User: The target is an M48 family metallopeptidase from Streptomyces.

Target sequence: MVSGASFGYLGRRHRLRVVAAEPGTRVRLHQGWLELPRPDSPRVGARLIADWYTARGVDWMTARMRLLAARAGVAPGGIVVRDLNERWGACDPDGTITVHWALMQLPPALVDLVLVHELTHLAVPAHGPAFRRRMRLALGDLEGLEHRFAQAEPDLWRGAV

Starting binder: MLEEIRERFRLDGLTDEELRRYRIEYEEFDGRDADGRPRRYALAFAVDPDTNEGVAQLIFLPR

A model of the two together, with the target as the first chain:
């Protein structure tokens, strides 16, 4: 059976190393490892890792969403990156796009799949042929991306529920 | 559970001596698989008690 030994970041897997918890030590990618300052408990450790993904997600997905929104001709109200339990994304009535921090484990093309899905709700509220047509225009091989996402999803760590 | 975790660290390269000396801590978490069904995870740490350095693993549990 597979690994729990590694965590993804934009499609690349990194092993987790524990380092001594000194002042100023933080979760980071360093020399091929995802470094975690020795936490007081495994649950604190999990929270530190989730917080790291959230911060990376805010930076990376905000910039990415701006590009995708321009291509799709829509104007989202903003982005929120947080825990969404078993959901990957949501589009609120005010146009705010919310996405799960765990998406940062995926290759950029699979992150795009989720971002474009939520952005498309700004133009076509309901799922159907028009929704899927806009998705294909933005992404290209929609069905191939959906297949890749389904193959990757079981290996993603989504934190505690 | 502890025996399964020790075996996974052994498979990941910890020696028998390290496995005896390192402190192993873990906690189980509730989660879901791709079909939305319950799937448990463990986050486990194997840490040298003298240096507070070591390795960790996320382990998907069978049930």
């Amino acid at each position: 059976m597979v690994s729990g030994a590694s965590f993804g970041y934009l499609g690349r897997r990194h092993r987790l190393r524990v380092v001594a918890a000194e002042p100023g030590t933080r979760v980071r990618l360093h020399q091929g490892w995802l470094e975690l300052p020795r936490p007081d408990s495994p649950r604190v450790g999990a929270r530190l890792i989730a917080d790291w993904y959230t911060a990376r997600g805010v930076d990376w997905m905000t910039a990415r969403m701006r590009l995708l929104a321009a291509r799709a001709g829509v104007a989202p109200g903003g982005i929120v990156v947080r825990d969404l339990n078993e959901r990957w994304g949501a589009c609120d009535p005010d146009g705010t796009i919310t996405v799960h921090w765990a998406l940062m484990q995926l290759p950029p093309a699979l992150v795009d799949l989720v971002l474009v899905h939520e952005l498309t709700h700004l133009a076509v509220p309901a799922h159907g042929p028009a929704f899927r047509r806009r998705m294909r225009l933005a992404l290209g091989d929609l069905e191939g991306l959906e297949h890749r996402f389904a193959q990757a999803e079981p290996d993603l760590w989504r934190g505690a529920v | 559970m502890l025996e399964e975790i020790r075996e996974r660290f052994r498979l990941d390269g910890l020696t028998d001596e390290e496995l005896r000396r390192y402190r192993i801590e873990y906690e189980e978490f509730d989660g879901r698989d791709a079909d939305g069904r319950p799937r448990r995870y463990a986050l486990a740490f194997a840490v040298d008690p003298d240096t507070n350095e070591g390795v960790a693993q996320l382990i998907f549990l069978p049930r």

Model: All structures and binding effects here are computed, and only experiments could confirm them.

User: The first step edits the binder with D30→N and G54→I. What happens?

Model: Computed binding drops sharply, and no reliable pose emerges. In the first strand, D30 only grazed target V161, while third-strand G54 made a backbone hydrogen bond with target V18. A branched side chain could obstruct that pairing, though neither edit is isolated. The starting design remains the current lead.

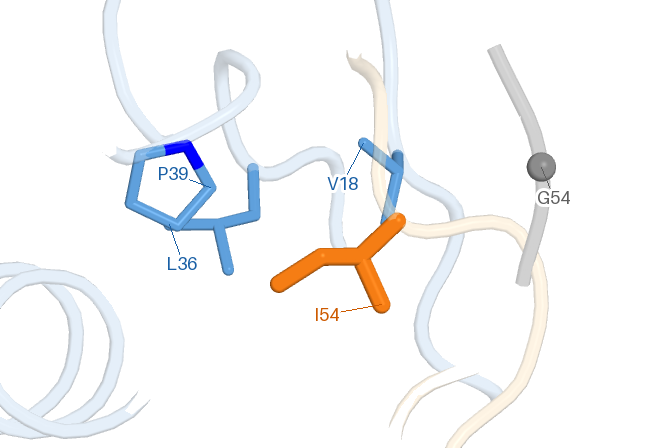
G54→I on the earlier pose near target V18, L36 and P39, with the old residue gray, the new orange and the target blue. Only one of the repeated predictions is pictured each time, with dashes for its possible hydrogen bonds; the description keeps to bonds found in a majority of the models.

User: What about A56→M?

Model: This is a much poorer predicted binder, with no dependable pose, so alanine stays. Third-strand A56 packs against target L16 and hydrogen-bonds to its backbone. Methionine is probably too long for that close approach.

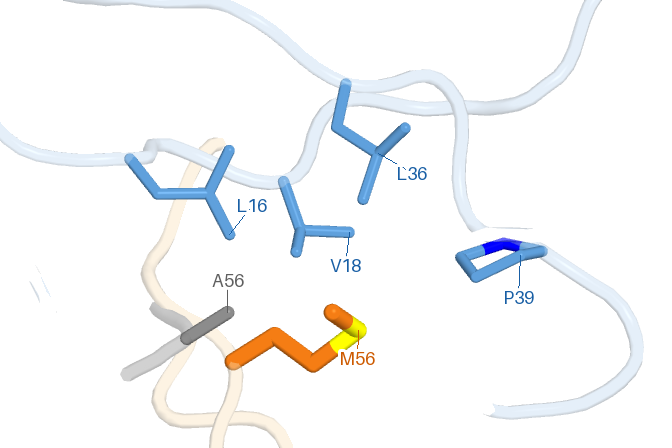
A56→M near target L16, V18, L36 and P39.

User: And L58→M, further along that strand?

Model: Computed binding is about level, and leucine stays. Methionine loses the backbone hydrogen bond to target G4 but still packs against target F7 and W157, suggesting that either hydrophobic side chain suits this aromatic patch.

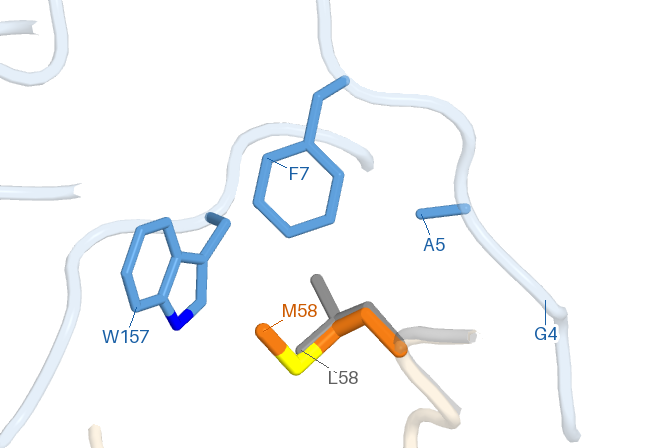
L58→M near target G4, A5, F7 and W157.

User: How does D33→E fare?

Model: It is a better predicted binder and becomes the current lead. First-strand D33 had no consistent contact, and the longer glutamate only brushes target E86 and R158. Elsewhere, binder F29 and Y41 gain packing on target P42 and A160 respectively, while binder E27 loses packing on target R43. The benefit may be indirect.

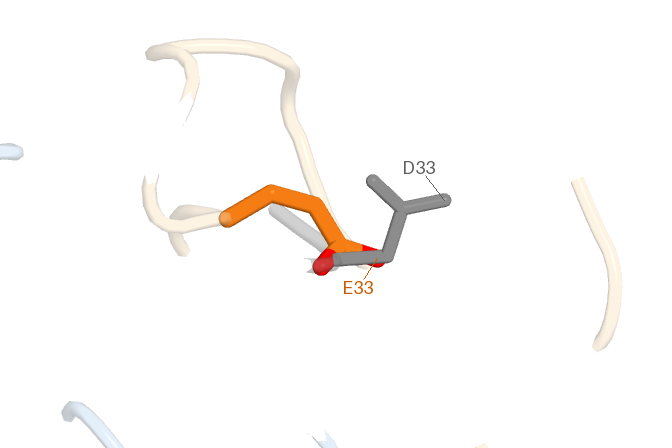
D33→E, with no target residue close enough to draw.

User: What does F60→L do?

Model: Computed binding goes down, so phenylalanine stays. Its third-strand ring rested against target D155 and W157, whereas leucine merely skims target V2 and P154. Binder Y41 also loses its hydrogen bond to target W157. These losses may explain the decline.

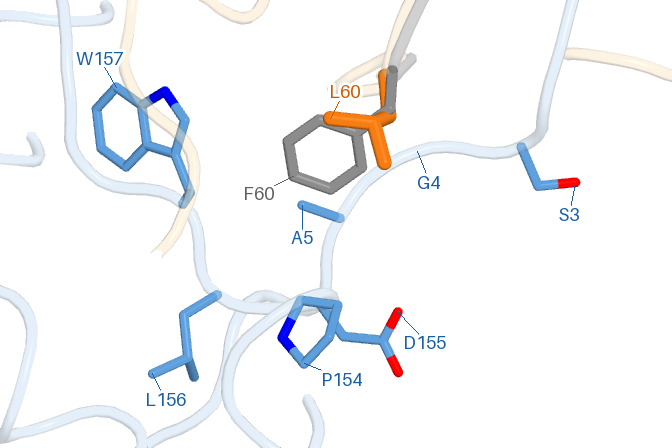
F60→L near target P154, D155, L156 and W157.

User: And A34→G, in a loop?

Model: Computed binding goes up, making this the current lead. Alanine packed against target E153; glycine instead hydrogen-bonds through its backbone to target R158. Binder R32 also gains packing on target E86 and R158. Glycine's flexibility and lack of a side chain plausibly let the loop settle closer.

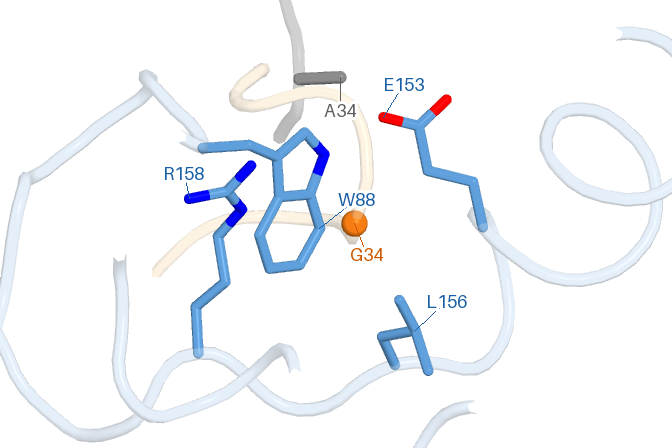
A34→G near target W88, E153, L156 and R158, with the old binder laid onto the new pose.

User: What comes of Y22→A?

Model: Predicted binding is essentially unchanged, and tyrosine stays. Neither side chain makes lasting target contact from this loop.

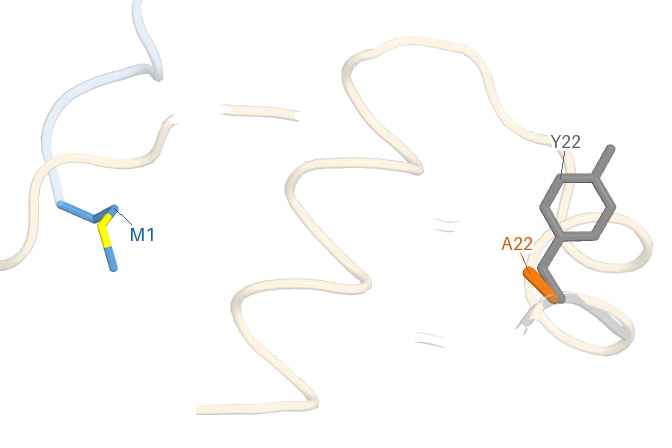
Y22→A near target M1.

User: How about R32→H?

Model: The result is a poorer predicted binder, so arginine stays. First-strand R32 packs against target N85, E86 and R158 and forms a salt bridge with E86. Histidine, shorter and mostly neutral, only grazes target R158 and V161. Both reach and charge probably matter.

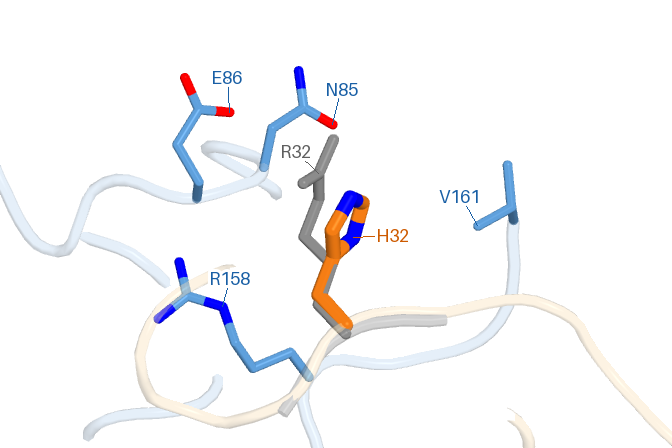
R32→H near target N85, E86, R158 and V161.

User: What if D30→N is paired with F60→W?

Model: Computed binding goes up, and both edits enter the current lead. Binder residue 30 keeps its backbone hydrogen bond with target V161. F60 was by now only brushing the target, and tryptophan likewise just skims target G4, L156 and W157. Binder F29 gains packing on target A46, but the contacts cannot assign credit to either edit. Tolerance of N30 here makes G54→I the likelier cause of the first step's drop.

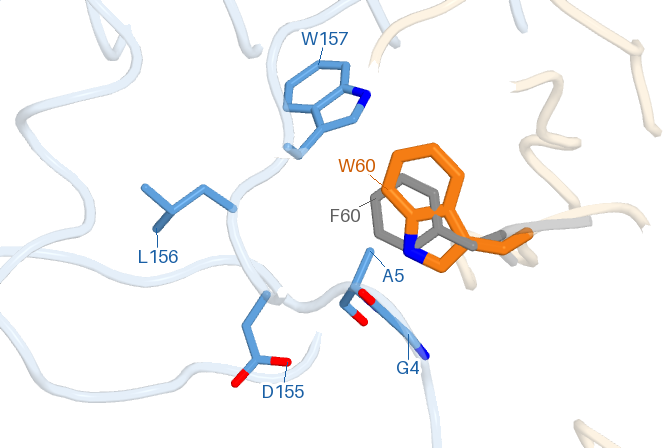
F60→W near target G4, A5, D155, L156 and W157.

User: What happens with G34→E?

Model: Computed binding falls steeply, so glycine stays. Its backbone hydrogen bonds to target L156 and R158 vanish, and glutamate hardly reaches target P154. This fits a loop that needs glycine to lie close, and repulsion from target E153 may contribute.

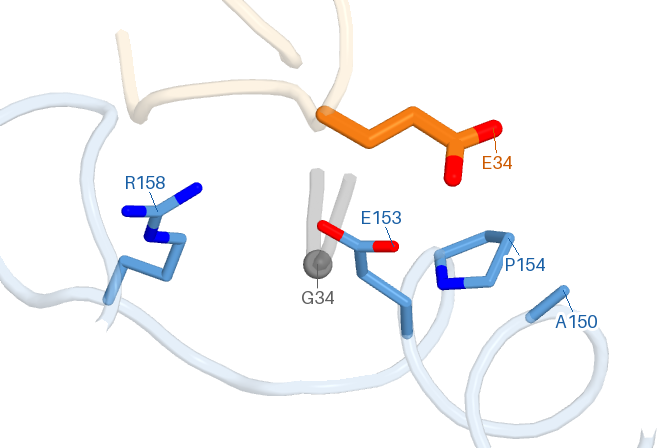
G34→E near target A150, E153, P154 and R158, with the old binder laid onto the new pose.

User: And L11→F with Y41→G?

Model: That is a far poorer predicted binder, and neither edit is kept. Helical position 11 makes no regular target contact either way. Second-strand Y41 packed against target W157, G159 and A160 and hydrogen-bonded to W157 and the A160 backbone; glycine does none of this. Losing tyrosine is the likelier cause, although the edits came together.

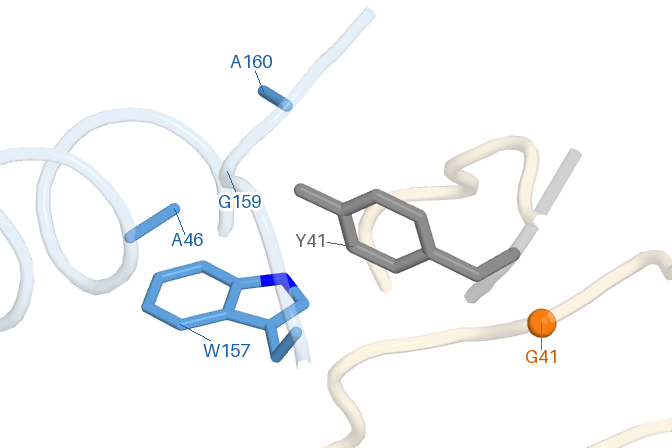
Y41→G near target A46, W157, G159 and A160.

User: What about Y22→A with W60→I?

Model: Computed binding holds roughly steady, leaving the current lead in place. Binder position 22 still has no stable contact. Isoleucine trades tryptophan's glancing contacts for a backbone hydrogen bond with target S3, while other contacts shift in both directions. Position 60 apparently need not be aromatic.

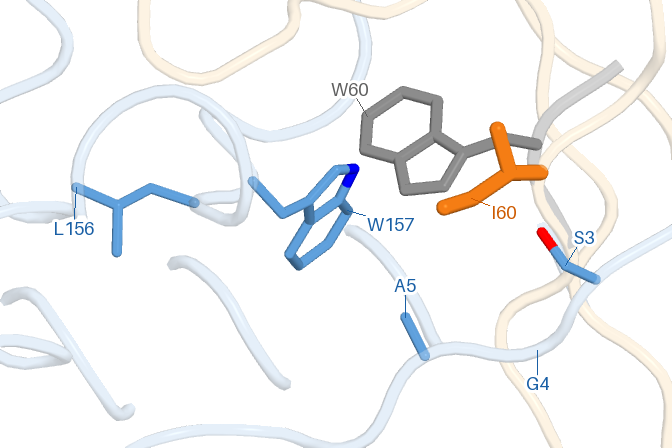
W60→I near target S3, G4, A5, L156 and W157.

User: How does V47→A turn out?

Model: Computed binding goes down, and valine stays. From the second strand it packs against target V18 and R38, while alanine reaches only R38. Losing the hydrophobic contact with V18 is the probable cost.

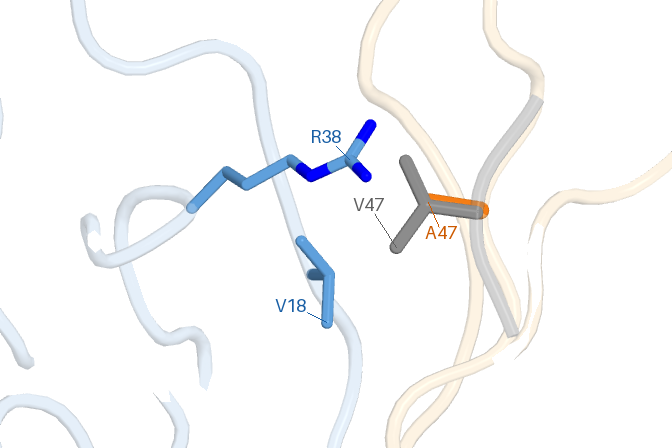
V47→A near target V18 and R38.

User: And T51→D?

Model: It is a comparable predicted binder, and threonine stays. Both loop residues only brush target A20. Binder N52 loses packing on A20, and binder Y41 its hydrogen bond to the target A160 backbone, with little apparent effect.

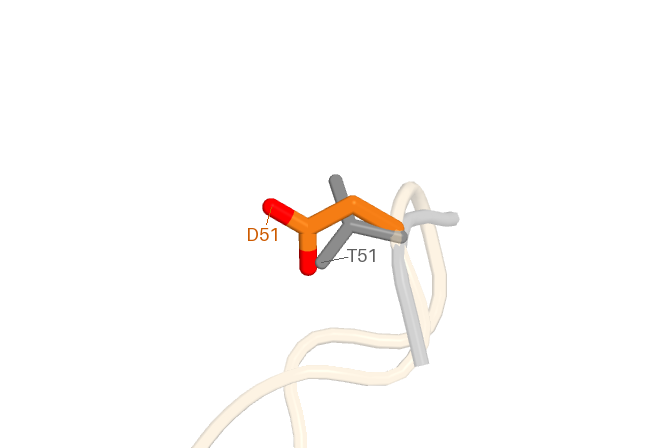
T51→D, with no target residue close enough to draw.

User: What does A56→W do?

Model: Computed binding drops a long way, so alanine stays. Tryptophan packs against target F7, L16, R17, V18, L34, L36 and I49 and hydrogen-bonds to the R17 backbone, but the backbone bond with L16 disappears. Binder D12, E27 and F29 also lose contacts. As with methionine, bulk probably disturbs the strand pairing, outweighing any extra packing.

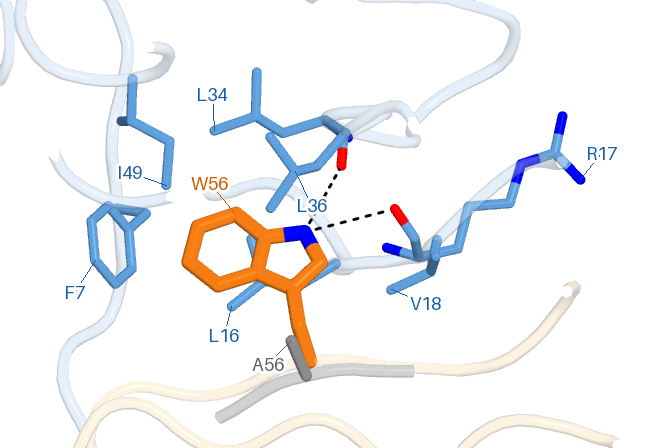
A56→W near target F7, L16, V18, L36 and I49.

User: And E33→N with V47→I?

Model: The pair gives a poorer predicted binder and is not kept. Binder residue 33 still grazes target L156 and R158, and residue 47 still packs against target V18 and R38. Binder D12 loses its backbone hydrogen bond to target R15, and binder R10 moves near that like charge. The contacts do not reveal which edit is responsible.

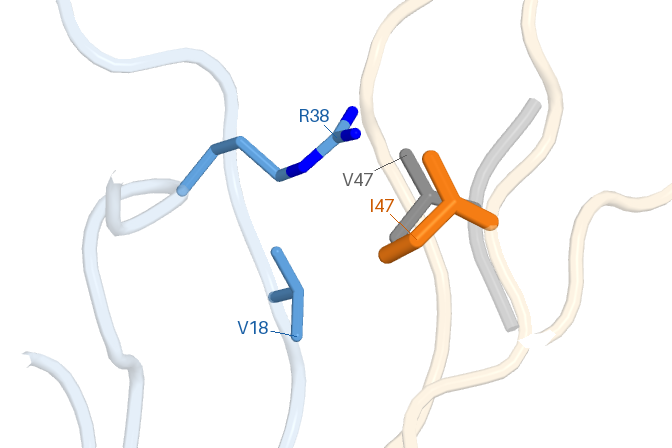
V47→I near target V18 and R38.

User: Which design is best overall?

Model: The one carrying D30→N, D33→E, A34→G and F60→W. It is a far better predicted binder than the start, with a confidently modelled interface.

Final sequence: MLEEIRERFRLDGLTDEELRRYRIEYEEFNGREGDGRPRRYALAFAVDPDTNEGVAQLIWLPR

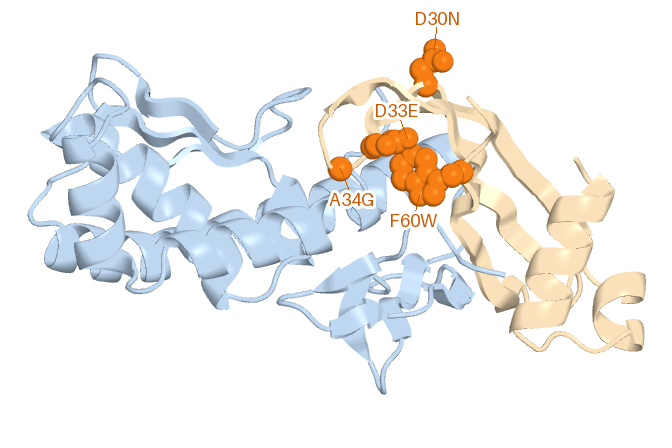
The final complex, with the target pale blue, the binder pale orange and the changed side chains as orange spheres.

User: What does this target want from a binder?

Model: The predictions favor small residues at binder positions 54 and 56, whose backbones pair with target V18 and L16, and glycine at 34 beside target L156 and R158. They favor tyrosine at 41 against target W157 and A160, a long positive side chain at 32 for target E86, valine at 47 against target V18, and leucine or methionine at 58 against target F7 and W157. Glutamate beats aspartate at 33, for unclear reasons.

Binder F29, L43 and F45 supply hydrophobic packing around target P42, while binder D12, E25 and E27 form salt bridges with target R15, R38 and R43 respectively, though none was edited. Binder positions 22 and 51 look tolerant, and 60 gives mixed results. The predictions argue against shortening binder residues 32, 41 or 47, adding a side chain at 34, or putting bulk along the paired strand, even where it makes new contacts.